# Side-chain swaps in a nanobody designed against ribosomal protein bS16

The starting design is a 119-residue nanobody modelled against bacterial small ribosomal subunit protein bS16, which it meets with all three complementarity-determining regions (CDRs). All structures and binding effects here are computed, not measured.

Target sequence: MSVSIKLARMGTKNNAFYRIIAGTTRSKVDGKNLEVLGTYNPKLKKLDIDKKKFESWTKKGAILTEGVRKILKNK

Starting design: QLQLVESGGGLVQPGGSLRLSCEASGFTISDYAIYWYRQAPGKQRELVAFIVSDFGIYYADSVKGRFTISRDNAKNTVYLQMNSLRPEDTAIYYCVTPRYRRGRPARYWGKGTPVTVSS

Folding the sequences together gives this model.
């Protein structure tokens, strides 16, 4: 089973922010097999992520999308 | 071509230490989650540890307190320092990074580096 951690864009046209979500690679954002791990505000560069949940999905071999990798690199 | 190469395995007595290396070529190792797995003869591969950029580090309960994962960005290398080794740590050790290739999830296993802990 292939799992990923990815960003879901929220907010308005000029004021975007993101949920960080985990689920199977093909699951939809609003599916029951999704878990919200946190949020990222790019204007404030504020990352809020549940490390235990993130660890749980990463143990399953979750693929971090490029957007997630960039956010984690900038901490 | 993205590649991870394991090295540093060997024969060591119980209680001894080894440091494994996972050297990346074709990509910047700090951009990716790097996992160490091991596989003992006749058993399935098991997760040992991972490091995700500067964000976090995980250890399996069986190695916590004995193994340390670290990264040297200048050498594009992740290390696994293994202390207080036990016979049950005997395995082939692999480093991997799960990633997309052409939009599809992929993992690429190398040859690994064998570790034998024996009196």

Numbering is sequential along each chain and follows no antibody scheme. In CDR1, Asp31 forms a salt bridge with target Lys73 and a backbone hydrogen bond to target Arg69, against which binder Tyr32 rests. Binder Tyr35 hydrogen-bonds to the backbone of target Thr58. In CDR2, Phe50, Val52 and Tyr58 cover the target's helical residues Phe54, Glu55, Thr58 and Lys59, while binder Phe55 occupies a mostly hydrophobic patch nearby. CDR3 reaches target Ser2, Thr25 and Ile63. Each step alters the working design, meaning the best binder so far.

Step 1. Tyr32Leu + Tyr100Asn + Pro105Tyr is predicted to reduce affinity and is dropped. Beforehand, Tyr32 lies against target Arg69, Tyr100 against target Thr25 and Ile63, and Pro105 against target Ser2. The variant has no reliable pose, so its contacts are unknown. Losing the aromatic surfaces may matter, but no swap can be blamed individually.

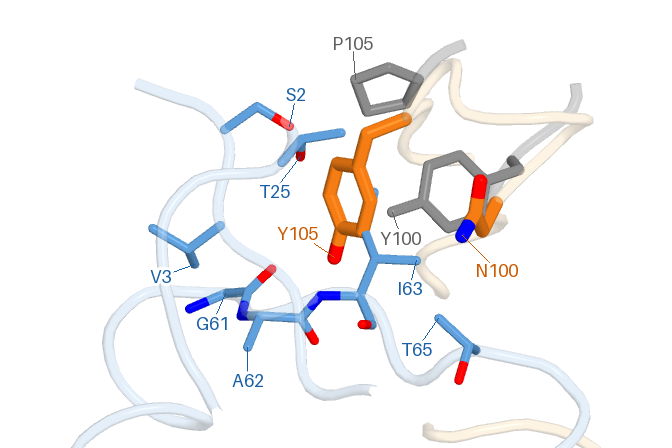
Pro105Tyr and Tyr100Asn laid onto the earlier pose near target Ser2, Thr25 and Ile63, with old side chains gray, new ones orange and target residues blue. In every panel, a dashed line is a polar contact in that particular model; the text follows the consensus of the predictions, so the two can differ.

Step 2. The sequence containing Pro98Val is predicted to bind more loosely and is set aside. Pro98 only grazes target Gly61 and Ile63, and the valine variant cannot be placed with confidence. Such light contact does not explain the loss.

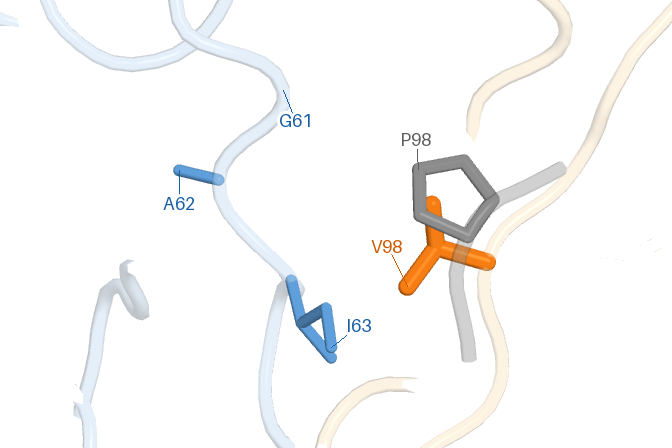
Pro98Val laid onto the earlier pose beside target Gly61, Ala62 and Ile63.

Step 3. Should Pro98Phe + Arg99Trp + Tyr100Val be made, recognition of the target is expected to deteriorate, so the working design stands. Binder Pro98 and Arg99 skim target Ile63, while Tyr100 presses on it. No dependable arrangement emerges afterwards, possibly because CDR3 cannot accommodate this redistribution of bulk.

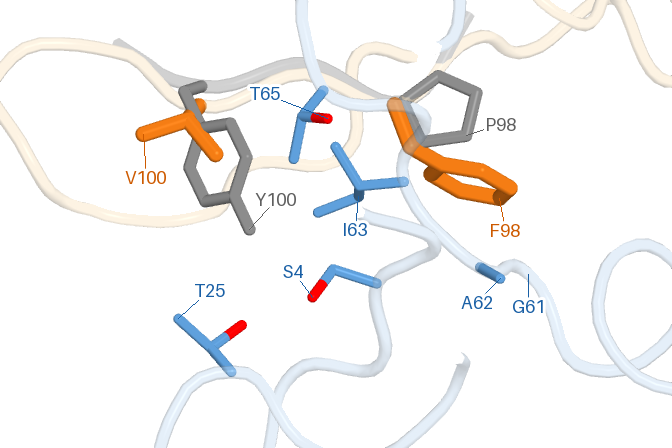
Tyr100Val and Pro98Phe with target Thr25, Gly61 and Ile63.

Step 4. With Tyr32Gln + Asp54Glu + Pro98Leu, the binder underperforms the working design in the prediction and is not kept. The swaps remove the ring lying on target Arg69 and alter marginal contacts, those of Asp54 with target Lys75 and of Pro98 with target Gly61 and Ile63. The new pose is uncertain, and the lost ring is only one possible cause.

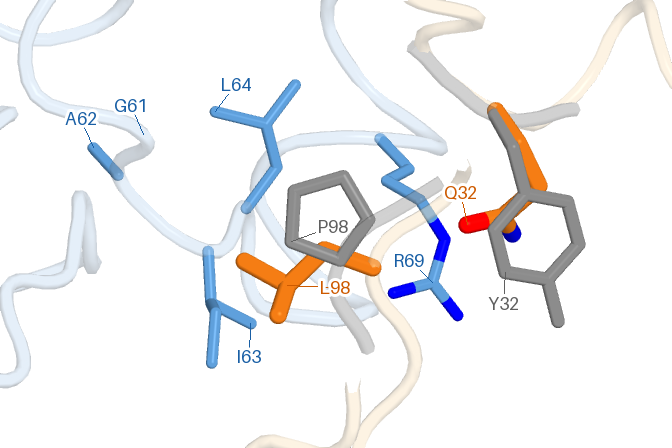
Pro98Leu and Tyr32Gln laid onto the earlier pose near target Gly61, Ile63 and Arg69.

Step 5. When Phe50Gly + Ile57Thr + Arg99Asn goes into the binder, predicted affinity falls, and the swaps are discarded. Phe50 spans target Glu55, Thr58 and Lys59, whereas Ile57 has no stable contact and Arg99 only a faint one. The variant finds no clear placement. Glycine has no side chain with which to cover the helix, a plausible but unisolated cause.

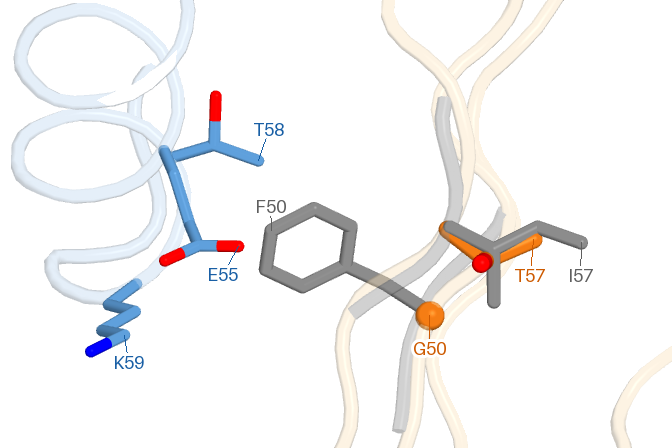
Phe50Gly and Ile57Thr laid onto the earlier pose by target Glu55, Thr58 and Lys59.

Step 6. Phe55Tyr is computed to be an affinity-reducing change and is not adopted. Phe55 sits among target Leu47, Ile49, Lys51, Phe54 and Leu72, and the tyrosine version gives no trustworthy pose. Since the only addition is a hydroxyl, this largely nonpolar patch probably disfavors a polar tip or the extra length.

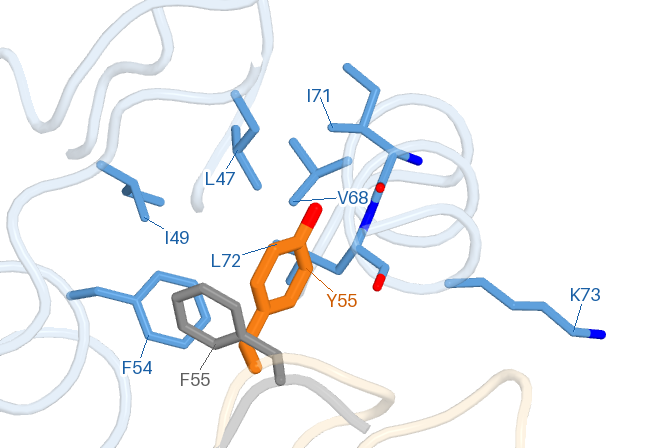
Phe55Tyr laid onto the earlier pose among target Leu47, Ile49, Phe54 and Leu72.

Step 7. The sequence containing Ile57Arg + Tyr58Asp + Pro105Leu is modelled as binding more loosely and is dropped. Originally Tyr58 lies along target Glu55 and Lys59, Pro105 meets target Ser2, and Ile57 has no lasting partner. The new contacts are unresolved. Aspartate gives up the ring and might be repelled by target Glu55, although the other swaps could contribute.

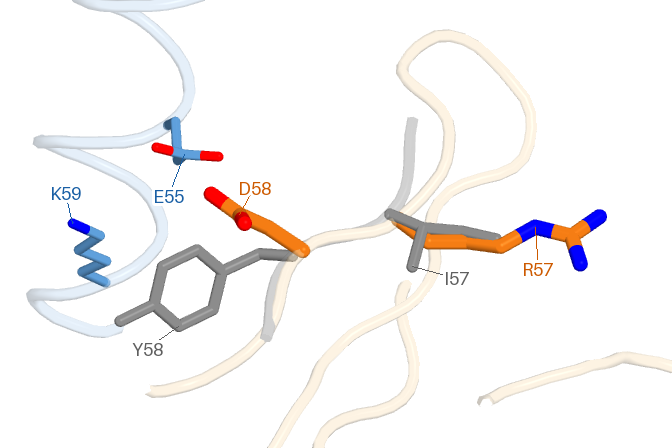
Tyr58Asp and Ile57Arg laid onto the earlier pose near target Glu55 and Lys59.

Step 8. Should Val52Ile be made, recognition is predicted to deteriorate, so valine stays. Val52 rests on target Phe54, and the isoleucine variant has no convincing pose. Isoleucine is just one carbon larger, which suggests there is little spare room.

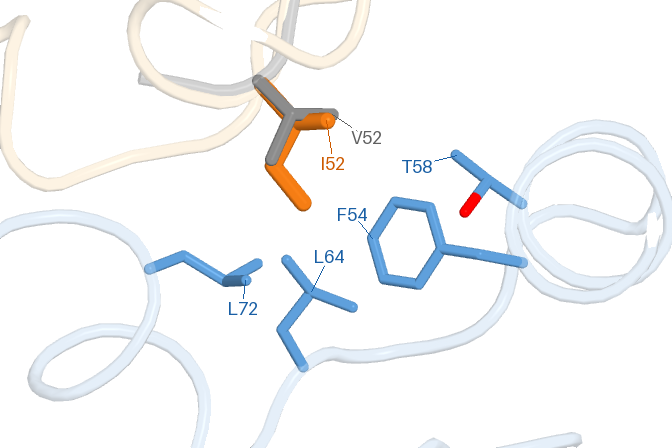
Val52Ile laid onto the earlier pose near target Phe54, Thr58, Leu64 and Leu72.

Step 9. With Tyr35Leu, the binder is predicted to underperform the working design, which is retained. Tyr35 contacts target Thr58 and Gly61 and hydrogen-bonds to the Thr58 backbone. The variant cannot be positioned reliably. Leucine is shorter and lacks the hydroxyl, so lost reach, the lost bond or both may be responsible.

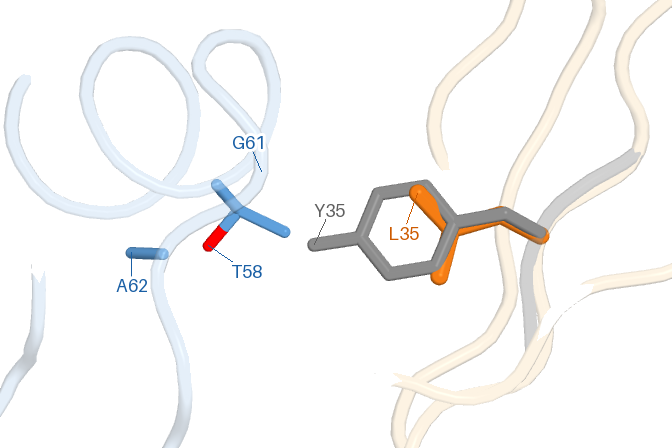
Tyr35Leu laid onto the earlier pose beside target Thr58, Gly61 and Ala62.

Step 10. When Asp54Ser + Phe55Met + Pro98Ile is introduced, computed affinity falls, and nothing carries forward. Of the replaced residues, only Phe55 is well engaged, in the patch around target Ile49 and Leu72. Flexible methionine may fill it less well, but with three swaps and no settled pose the cause stays open.

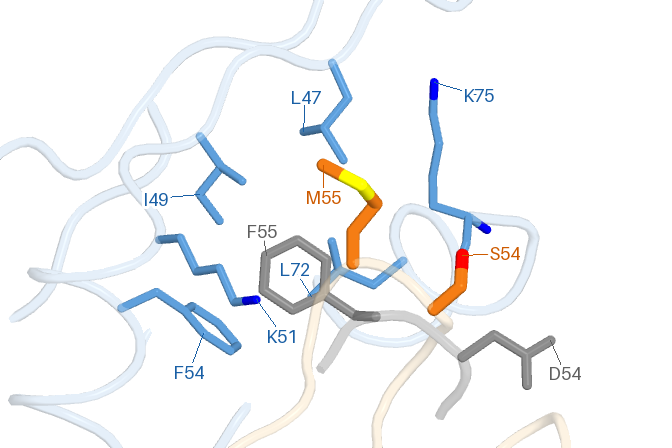
Phe55Met and Asp54Ser with target Ile49, Phe54, Leu72 and Lys75.

Step 11. Ala33Pro is predicted to enhance affinity and enters the working design. Alanine hardly reaches target Leu64, whereas proline sits against it. The ring adds nonpolar surface suited to a leucine and may also stiffen CDR1.

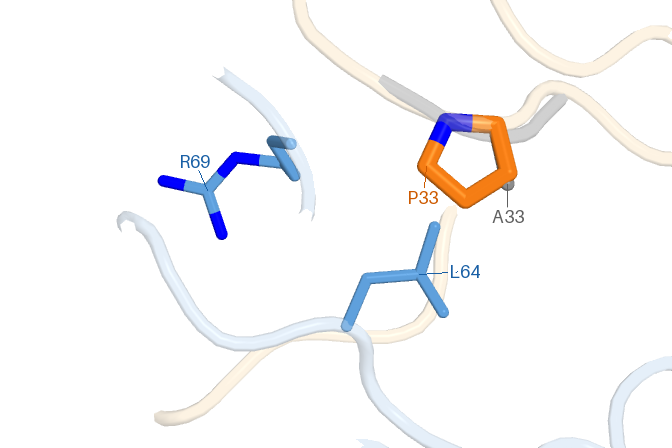
Ala33Pro with target Leu64 and Arg69.

Step 12. The sequence containing Gly56Thr + Pro105Gln + Arg107Phe is predicted to bind more tightly and becomes the working design. Thr56 meets target Phe54, where glycine had no regular contact. Gln105 trades proline's contact with target Ser2 for one with Ile63 and a hydrogen bond to the target's Gly61 backbone. Binder Arg107 had bonded to that backbone, and Phe107 now lies against Gly61 instead. Elsewhere, binder Phe50 regains contact with target Glu55, and binder Tyr58 adds a hydrogen bond to target Lys59. The benefit plausibly comes from adding packing while keeping a polar partner for the loop backbone.

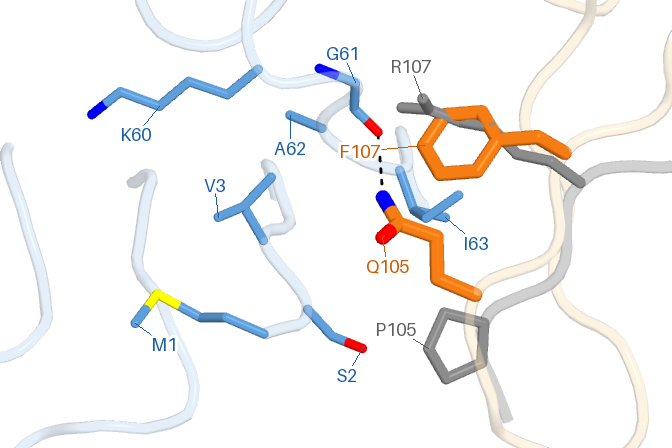
Pro105Gln and Arg107Phe with target Ser2, Lys60, Gly61 and Ile63.

Step 13. Should Ser53Phe + Pro98Val + Tyr100Leu be made, recognition is expected to improve, and all three are kept. Ser53 contacts only target Leu72, while Phe53 also reaches Leu64, Arg69 and Lys73, whose aliphatic portions suit a ring. Val98 settles onto target Gly61 and Ile63, and Leu100 preserves the Ile63 contact. Binder Phe55 loses target Leu47 but gains a backbone hydrogen bond to Lys51, and binder Gln105 adds contact with target Ser2 and a bond to the Lys60 backbone. Pro98Val alone is unfavorable in step 2, so either its effect depends on context or its companions outweigh it.

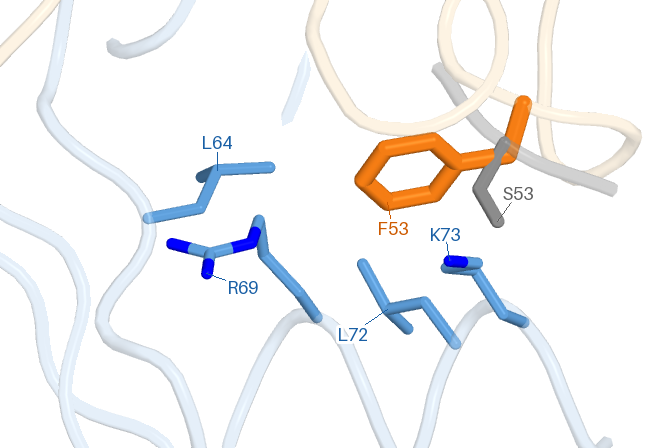
Ser53Phe with target Leu64, Arg69, Leu72 and Lys73.

Step 14. With Ile57Asn + Leu100His + Arg104Ile, the modelled binder underperforms the working design and is set aside. Asn57 brushes target Glu55 as isoleucine did, His100 keeps leucine's contact with target Ile63, and Ile104 just reaches target Ser2, where arginine had no steady partner. These nearly unchanged contacts do not account for the decline.

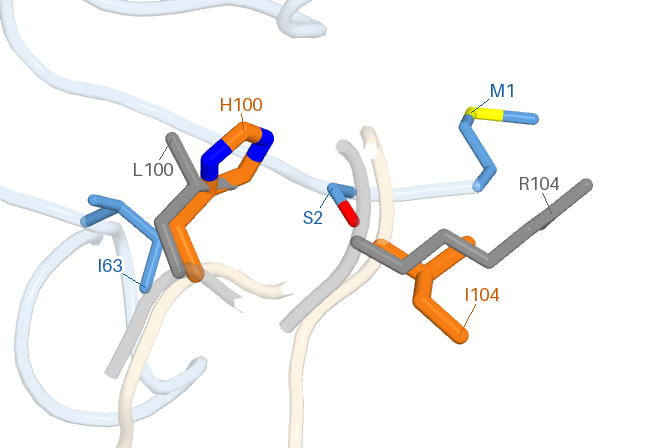
Leu100His and Arg104Ile with target Met1, Ser2 and Ile63.

Step 15. When Tyr32Gln + Tyr35Asp + Tyr58Gln goes into the binder, predicted affinity falls sharply, and the tyrosines stay. They rest respectively on target Arg69, on Thr58, and on Glu55 and Lys59, with binder Tyr35 and Tyr58 also supplying hydrogen bonds. No credible pose remains. Smaller polar side chains probably cannot replace this combination of flat surface and reach.

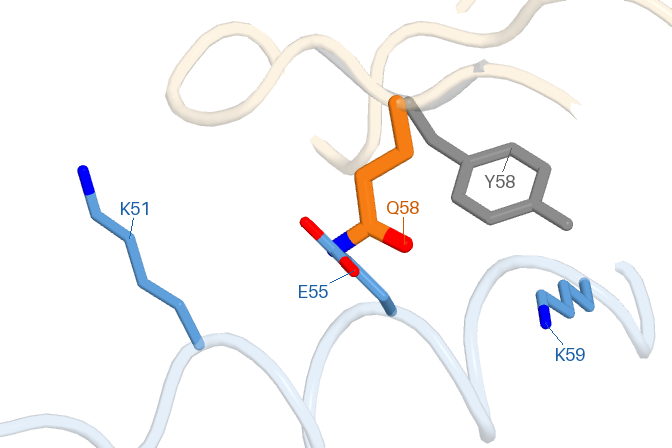
Tyr58Gln laid onto the earlier pose near target Lys51, Glu55 and Lys59.

Step 16. Phe55Val + Arg99Gln + Leu100Asp is predicted to be roughly affinity-neutral, leaving the working design unchanged. Val55 keeps target Ile49, Phe54 and Leu72 but loses Lys51. Gln99 still grazes target Ile63, and Asp100 still lies on it. Binder Asp31 and Val52 gain packing on target Lys73 and Thr58, respectively. Meanwhile, target Lys59 loses its contact with binder Leu47 and its bond to binder Tyr58, and binder Val98 leaves target Gly61. Gains and losses may offset each other.

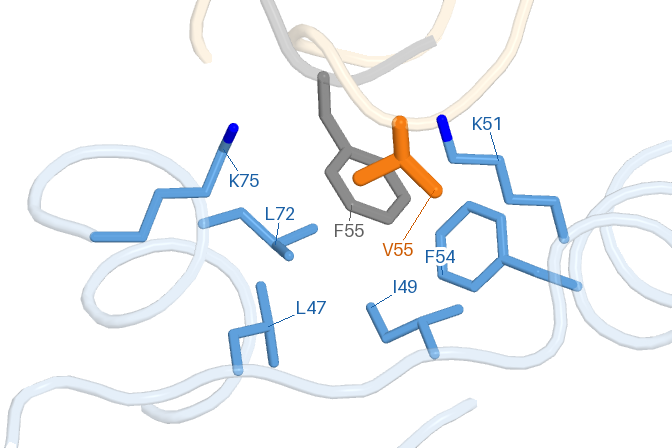
Phe55Val with target Ile49, Lys51, Phe54 and Leu72.

Step 17. The sequence containing Pro33Phe + Val52Leu + Phe53Trp is predicted to bind far more loosely and is discarded. Pro33 and Phe53 share target Leu64, and Val52 abuts target Phe54. Every replacement is larger, and the variant cannot be confidently placed. Crowding is a likely explanation, consistent with step 8.

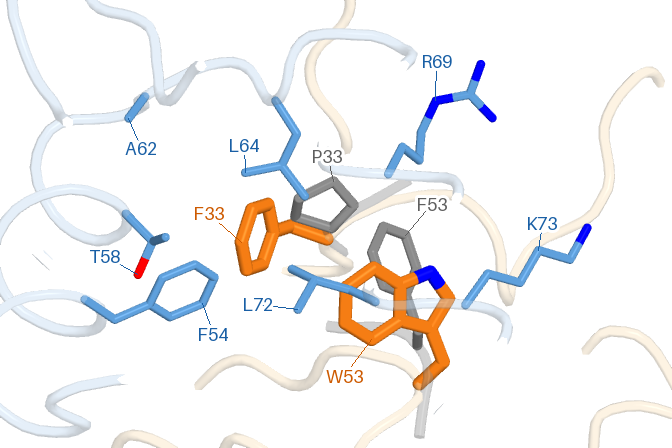
Phe53Trp and Pro33Phe with target Phe54, Leu64, Arg69 and Leu72.

The best design overall comes from step 13 and carries Ala33Pro + Ser53Phe + Gly56Thr + Pro98Val + Tyr100Leu + Pro105Gln + Arg107Phe. It is predicted to be far better than the starting design, with moderate confidence in the modelled interface.

Final design: QLQLVESGGGLVQPGGSLRLSCEASGFTISDYPIYWYRQAPGKQRELVAFIVFDFTIYYADSVKGRFTISRDNAKNTVYLQMNSLRPEDTAIYYCVTVRLRRGRQAFYWGKGTPVTVSS

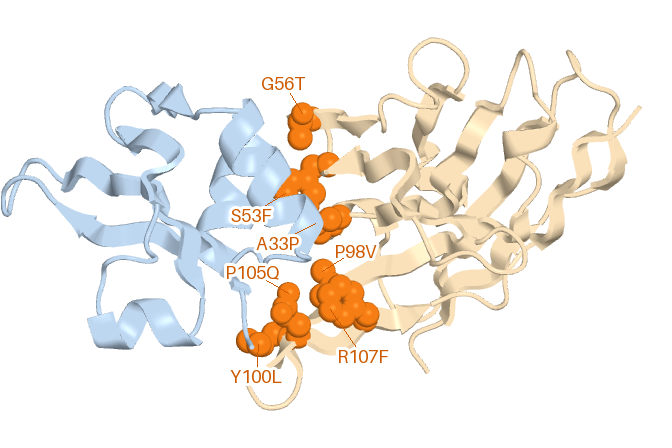
The whole final complex, with the target pale blue, the binder pale orange and side chains that differ from the start as orange spheres.

The predictions favor a binder that covers the target's Ile49, Phe54, Leu64 and Leu72 with closely fitted, mostly nonpolar side chains: proline at 33, valine at 52, phenylalanine at 53 and 55, and threonine at 56. Valine at 55 appears tolerable in one combination. Around this patch they favor aromatic rings at binder positions 32, 35, 50 and 58, with tyrosines at 35 and 58 bonding to target Thr58 and Lys59, while binder Asp31 retains its salt bridge to target Lys73. Along the target's Lys60 to Ile63 stretch, the favored arrangement pairs a backbone-bonding glutamine at 105 with nonpolar packing from 98 and 107. Position 100 contacts target Ile63 with varied side chains and shows no clear preference.

The predictions disfavor enlarging binder position 52, enlarging 33, 52 and 53 together, adding a hydroxyl to the ring at 55, and stripping aromatic rings from 32, 35, 50 and 58. Support is most direct at 33, 35, 52 and 55, where single swaps isolate the effect, while the other preferences are inferred from combinations.